# Mutating a minibinder against staphylococcal SsaA2

The target was the peptidase C51 domain of staphylococcal secretory antigen SsaA2 from Staphylococcus aureus.

Target sequence: MAPSSNGRSISSGYTSGRNLYTSGQCTYYVFDRVGGKIGSTWGNASNWANAAARAGYTVNNTPKAGAIMQTTQGAYGHVAYVESVNSNGSVRVSEMNYGYGPGVVTSRTISASQAAGYNFIH

Starting minibinder sequence: SEEDAERYADLFEEMLRELGEAEALRDIIEELRRRAREGGFEGFKRAFLEEYPRELFKIFMRFARRKLRQ

Here is the predicted structure of the unmutated complex.
Amino acid sequence: MAPSSNGRSISSGYTSGRNLYTSGQCTYYVFDRVGGKIGSTWGNASNWANAAARAGYTVNNTPKAGAIMQTTQGAYGHVAYVESVNSNGSVRVSEMNYGYGPGVVTSRTISASQAAGYNFIH
Amino acid sequence: SEEDAERYADLFEEMLRELGEAEALRDIIEELRRRAREGGFEGFKRAFLEEYPRELFKIFMRFARRKLRQ
Repeated sequence: MAPSSNGRSISSGYTSGRNLYTSGQCTYYVFDRVGGKIGSTWGNASNWANAAARAGYTVNNTPKAGAIMQTTQGAYGHVAYVESVNSNGSVRVSEMNYGYGPGVVTSRTISASQAAGYNFIH
Repeated sequence: SEEDAERYADLFEEMLRELGEAEALRDIIEELRRRAREGGFEGFKRAFLEEYPRELFKIFMRFARRKLRQ
């Protein structure tokens, strides 16, 4: 619950590491977008919320610019980078391999009610 | 043997500890250990590649070979 947020965040200092995620996949894209400030061995996107929480990141249902939006839906889950949060609570994300094929970056807007159903890693 | 194959899961855990990520990934480490117990090295390798790309497997195997020679 609350104590797992201790000690790490995407917004804090640089944590260097090679991008070891599969090129063309959502995990590869998001690792780059957050400047490598997350684990390089977190595995499939479906594992990212659990891995982040155990590594000391804050994981909740509250979107914020620069956070990672994460779901376990689908065979491997999915992650996207939060570009912005609008005043009405809707969330603009960018992502790779979301319906348009590996390596293809697209953006979409998630309603506030839909965003409440996703995990956000900070 | 089965015990020999499980050593690779222990070595992956060791690699992750050097990266500061072993606690974060303990569920994956235990699954790798289970698959090694069930299917030997091939079971370990298959489980590893279900979760990680082949490039990471190569990096891990270099680490493991180095450790086994110490």

Nothing was measured at the bench; all structures and outcomes here were computed predictions.

## Helix 2 and the target surface from Thr41 to Asn47

In the first design, the binder's Ile28His variant, predicted binding was weaker than in the starting sequence, which remained the running best. Ile28, on helix 2, had rested against target Asn47, and with histidine there the binder could not be placed reliably. A polar ring may have fitted poorly where a branched aliphatic side chain had been.

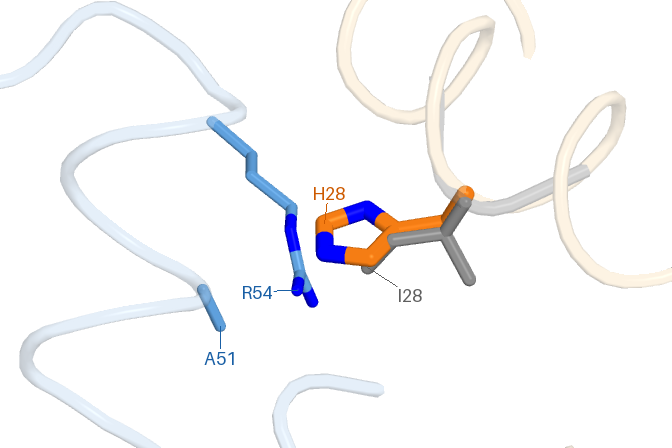
Ile28His near target Ala51 and Arg54, with the old binder laid onto the new pose, the old side chain gray, the new one orange and target residues blue. Dashes in these pictures mark polar contacts in a single prediction; some don't hold up in repeat predictions, and the text doesn't count them.

Scoring Leu25Met/Glu51Asn suggested better binding, and both mutations were carried forward. Met25, on helix 2, lay against target Thr41 and Trp42 as leucine had. On helix 3, Glu51 had packed against target Gly43 and Asn44 and hydrogen-bonded to the latter, whereas the shorter Asn51 only grazed them. Elsewhere, binder Glu21 settled against target Ser40 and Thr41 and gained a hydrogen bond to the serine, while binder Ala24 lost contact with target Ala51. The closer fit of Glu21 may have outweighed the losses, but neither mutation could be credited alone.

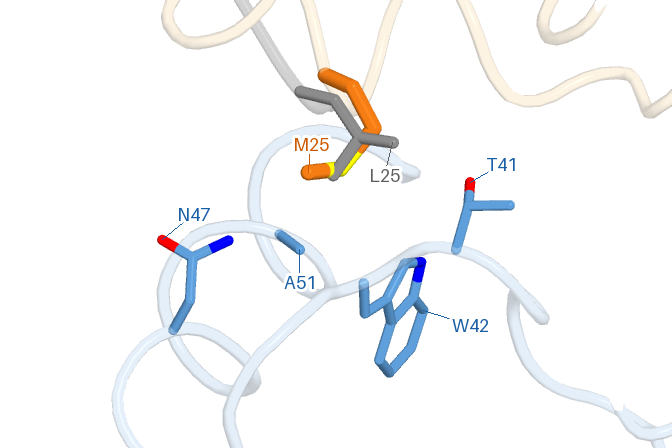
Leu25Met with target Thr41, Trp42, Asn47 and Ala51.

Under Met25Gln/Tyr52Phe, modelled binding was far worse, and the pair was dropped. No dependable arrangement of the complex emerged. Glutamine put a polar amide where methionine had covered target Thr41 and Trp42. Tyr52, in a binder loop, had lain against target Thr41 and Gly43 and hydrogen-bonded to the Thr41 backbone, presumably through the hydroxyl that phenylalanine lacks. Either change could have been responsible.

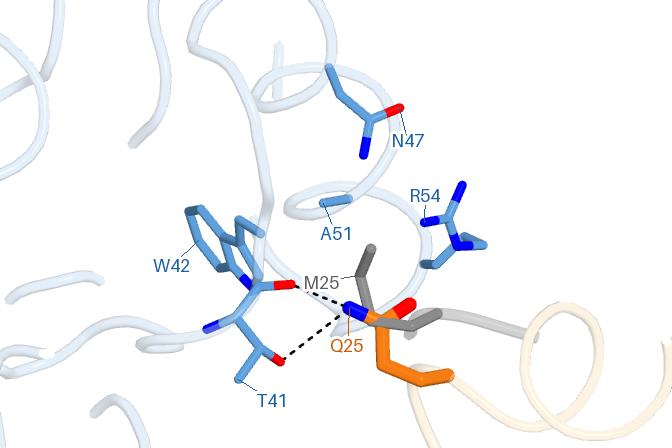
Met25Gln with target Thr41, Trp42, Asn47, Ala51 and Arg54.

## The target's Ser40 loop and Ala51 helix

The binder bearing Leu16Gln/Ala24Trp fell far short of the running best in the prediction and was set aside. Leu16, on helix 1, had touched target Thr41, and Ala24, on helix 2, had touched target Ala55. The mutant had no trustworthy placement. Tryptophan may have been too bulky to sit against the target helix, although the loss of leucine's nonpolar contact was also a candidate.

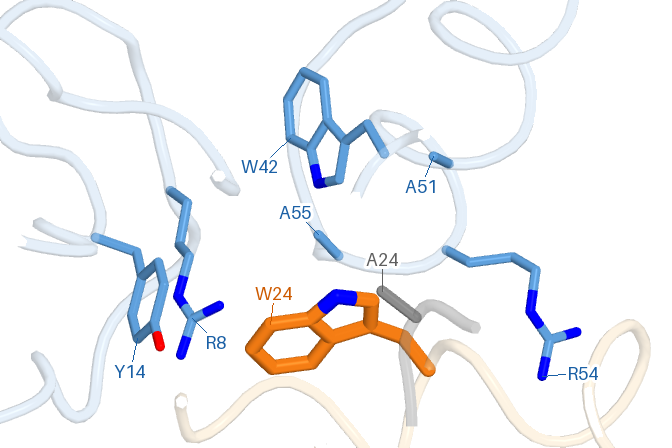
Ala24Trp with target Arg8, Tyr14, Trp42, Ala51, Arg54 and Ala55.

In the Glu21Asn/Met25Val variant, computed binding was stronger, and this design became the running best. Glu21, on helix 2, had packed along target Gly39, Ser40 and Thr41, hydrogen-bonding to the backbone and side chains of Ser40 and Thr41. Asn21 gave all of this up and merely brushed target Ala55. Val25 kept the contact with target Trp42 but not Thr41, and binder Ala24 regained target Ala51. The compact valine may have let helix 2 seat more closely, though this design alone did not separate the mutations.

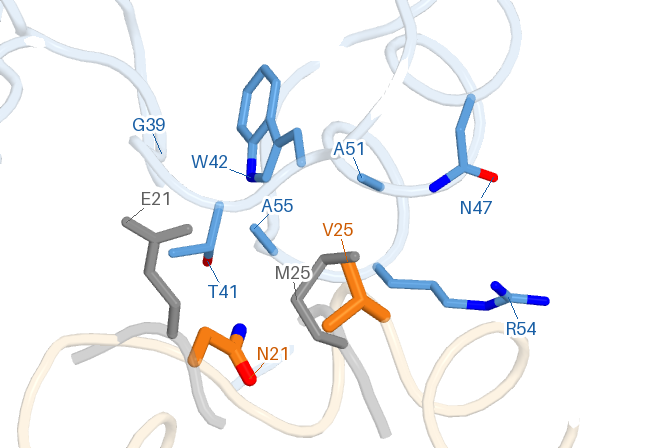
Glu21Asn/Met25Val with target residues including Gly39, Thr41, Trp42, Ala51 and Ala55.

The prediction for Ala24Gln/Arg26Gln pointed to much poorer binding, so neither mutation was kept. Binder Ala24 had nestled against target Ala51 and Ala55, and binder Arg26 had leaned on target Arg54 despite their shared positive charge. The new complex was too uncertain to read. Any relief of repulsion was apparently outweighed, perhaps by crowding at position 24 or by lost arginine packing.

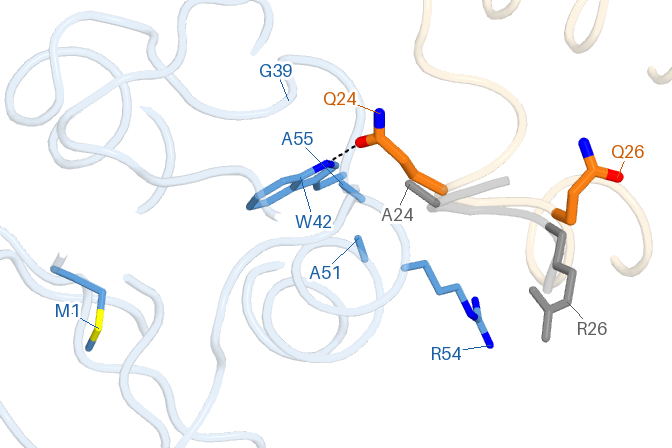
Ala24Gln/Arg26Gln with target residues including Trp42, Ala51, Arg54 and Ala55.

## From target Asn44 to Arg54

With Asn51Tyr, predicted binding was far worse, and the binder kept Asn51. In the running best, this residue's backbone hydrogen-bonded to the backbone of target Asn44, and tyrosine preserved that bond. Binder Asn21 gained a hydrogen bond to target Thr41 and binder Ile28 met target Asn47, while binder Ala24 came off target Ala51. These modest shifts did not explain so large a drop.

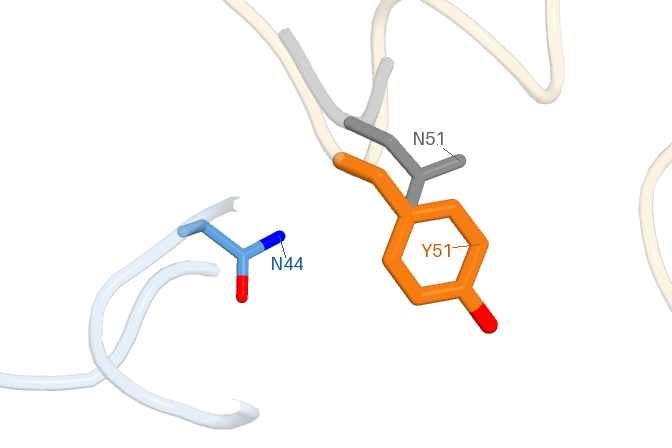
Asn51Tyr with target Asn44.

The binder carrying Ala24Pro underperformed the running best in the model and was not retained. Proline touched target Ala51 and Ala55 just as alanine had, and binder Ile28 picked up target Asn47, so lost contacts were not the explanation. Proline lacks a backbone amide hydrogen and restricts backbone geometry, which may have strained helix 2.

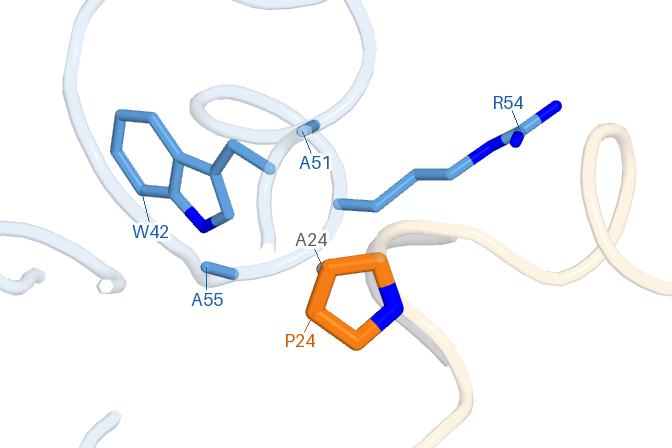
Ala24Pro with target Trp42, Ala51, Arg54 and Ala55.

In the Asp27Gln/Tyr52Asn variant, the expected hold on the target was far weaker, and the running best stood. The binder found no well-defined position. Neutral glutamine could not replace the salt bridge from Asp27, on helix 2, to target Arg54. Asparagine was probably too short to reproduce tyrosine's packing against target Thr41 and Gly43 or its bond to the Thr41 backbone. Their separate costs remained unknown.

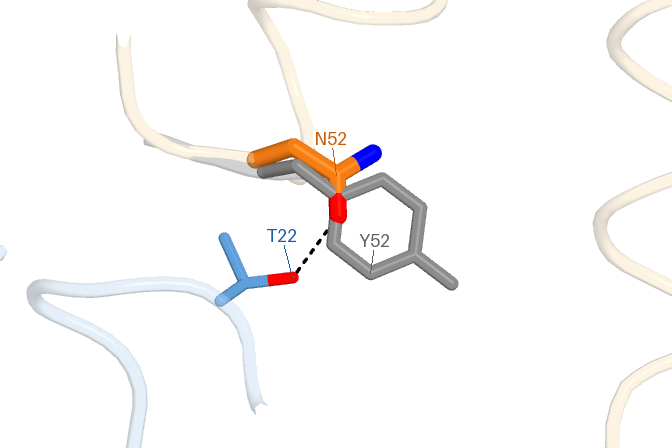
Tyr52Asn near target Thr22, with the old binder laid onto the new pose.

## Binder helix 1 and the start of helix 2

Scoring Met15Phe/Ala22Gly suggested essentially unchanged binding, and the pair was not adopted. Neither position 15, on helix 1, nor position 22, on helix 2, engaged the target consistently before or after, which may explain the tolerance. Binder Asn21 gained a hydrogen bond to target Thr41, binder Leu56 reached target Leu20, and the charge of binder Arg26 was no longer close to target Arg54, all without clear net benefit.

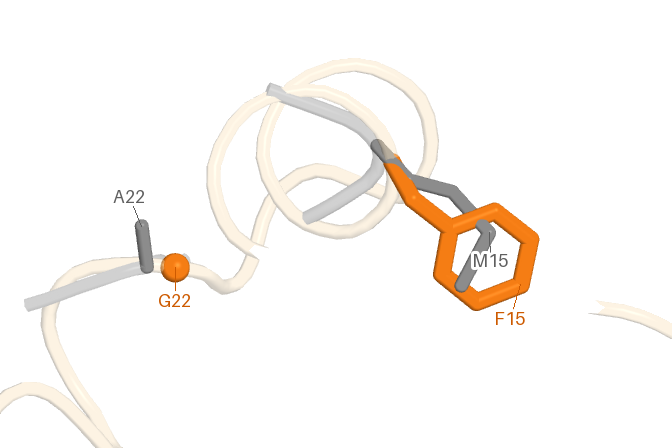
Met15Phe/Ala22Gly, with no target residue near enough to be drawn.

Under Asn21Glu, modelled binding was better, and this reversion became the running best. Where asparagine had only skimmed target Ala55, glutamate again lay along target Gly39, Ser40 and Thr41 and recovered its hydrogen bonds to Ser40 and Thr41. The backbone bond between binder Asn51 and target Asn44 was lost. Glutamate's longer reach and carboxylate probably suited a loop offering backbone amides and hydroxyls.

This design differed from the earlier Leu25Met/Glu51Asn binder only by valine at position 25. The gain from Glu21Asn/Met25Val therefore appeared to have come from valine, which had masked an unfavorable partner.

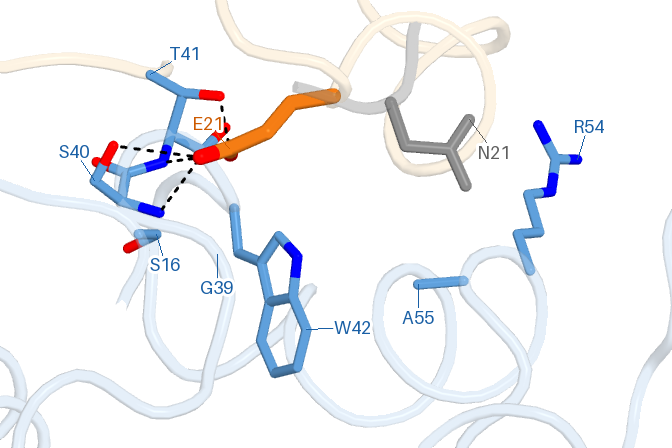
Asn21Glu with target residues including Gly39, Ser40, Thr41 and Ala55.

The binder bearing Glu23Phe was predicted to perform about like the running best and was not carried forward. Glu23, on helix 2, had made only glancing contact with target Arg54, whereas phenylalanine packed against it. The backbone of binder Ala24 also gained a hydrogen bond to that arginine, and binder Glu55 formed a salt bridge with target Arg18. Binder Arg26, however, lost both its packing and its like-charge proximity to target Arg54. One way of engaging the arginine seemed to have been traded for another.

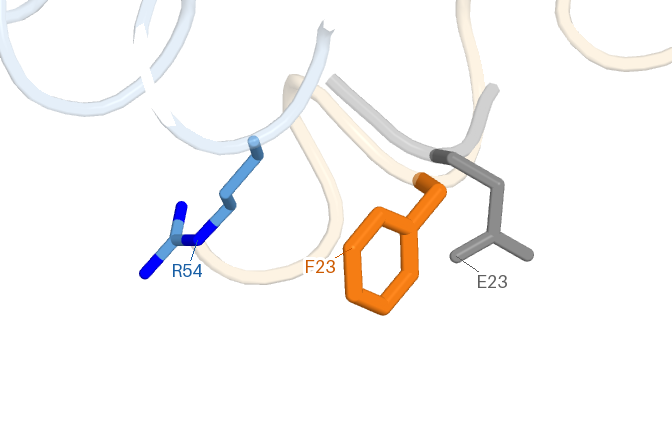
Glu23Phe with target Arg54.

In the Ala24Phe/Ile28Met variant, computed binding was far weaker than in the running best, and both mutations were discarded. Binder Ala24 had contacted target Ala51, and binder Ile28 had contacted target Asn47; afterwards no reliable complex could be modelled. Crowding at position 24 would fit the tryptophan and glutamine designs, but methionine's contribution could not be excluded.

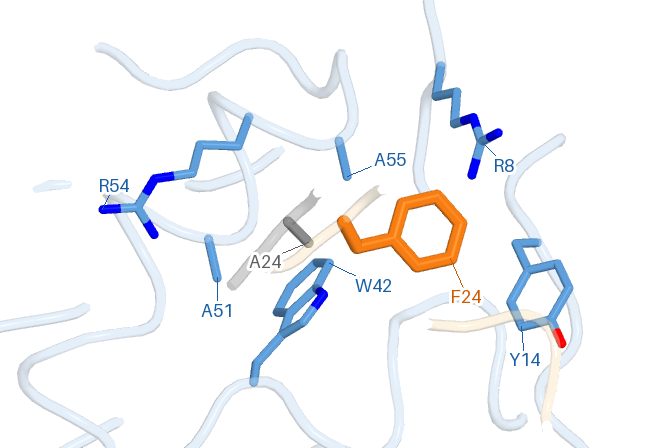
Ala24Phe with target Arg8, Tyr14, Trp42, Ala51, Arg54 and Ala55.

## Helix 4 and the target loop from Arg18 to Tyr21

The prediction for Glu55Lys suggested slightly better binding, and the mutation was kept. Glu55, on helix 4, had paired with target Arg18 in the starting design but had no persistent partner in the running best. Lysine hydrogen-bonded to the backbone of target Asn19 and Tyr21 and rested against target Leu20. Its amine plausibly suited the loop's backbone carbonyls, while its aliphatic stem suited the leucine.

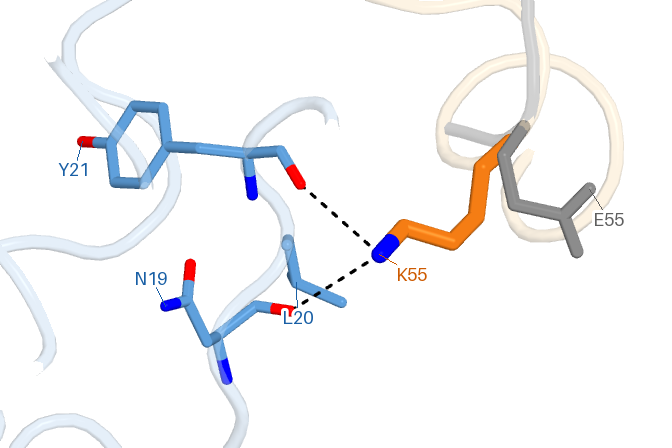
Glu55Lys with target Asn19, Leu20 and Tyr21.

## The whole interface

The best design overall carried Leu25Val/Glu51Asn/Glu55Lys relative to the start. It was predicted to bind far better than the starting binder, and its interface was modelled with confidence.

Final sequence: SEEDAERYADLFEEMLRELGEAEAVRDIIEELRRRAREGGFEGFKRAFLENYPRKLFKIFMRFARRKLRQ

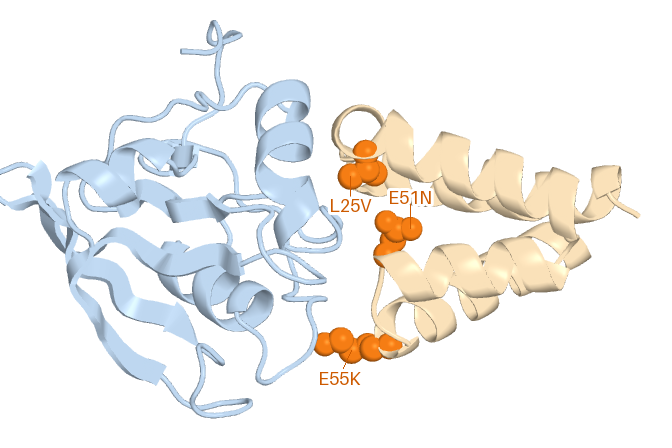
The whole final complex, with the target pale blue, the binder pale orange and side chains that differ from the start as orange spheres.

The predictions favored a binder that gripped the target's loop from Gly39 to Asn44 and the neighboring helix. The clearest preferences were glutamate at binder position 21, to hydrogen-bond with target Ser40 and Thr41, and a compact, nonpolar valine at 25, against target Trp42. Alanine at 24 suited the close approach to target Ala51, and lysine at 55 added a slight benefit at the target's Asn19 to Tyr21 backbone. At binder position 51, asparagine was much preferred to tyrosine, for reasons the contacts did not reveal.

The favored design also retained Leu16 against target Thr41, Tyr52 against target Thr41 and Gly43, and an acidic Asp27 opposite target Arg54, although each had been changed only alongside another mutation. Binder positions 15, 22 and 23 tolerated the substitutions tried without clear gain. The predictions argued against proline at 24 and histidine in place of Ile28. Less directly, from paired mutations, they also argued against larger side chains at 24, glutamine at 16 or 25, and giving up Asp27 or Tyr52.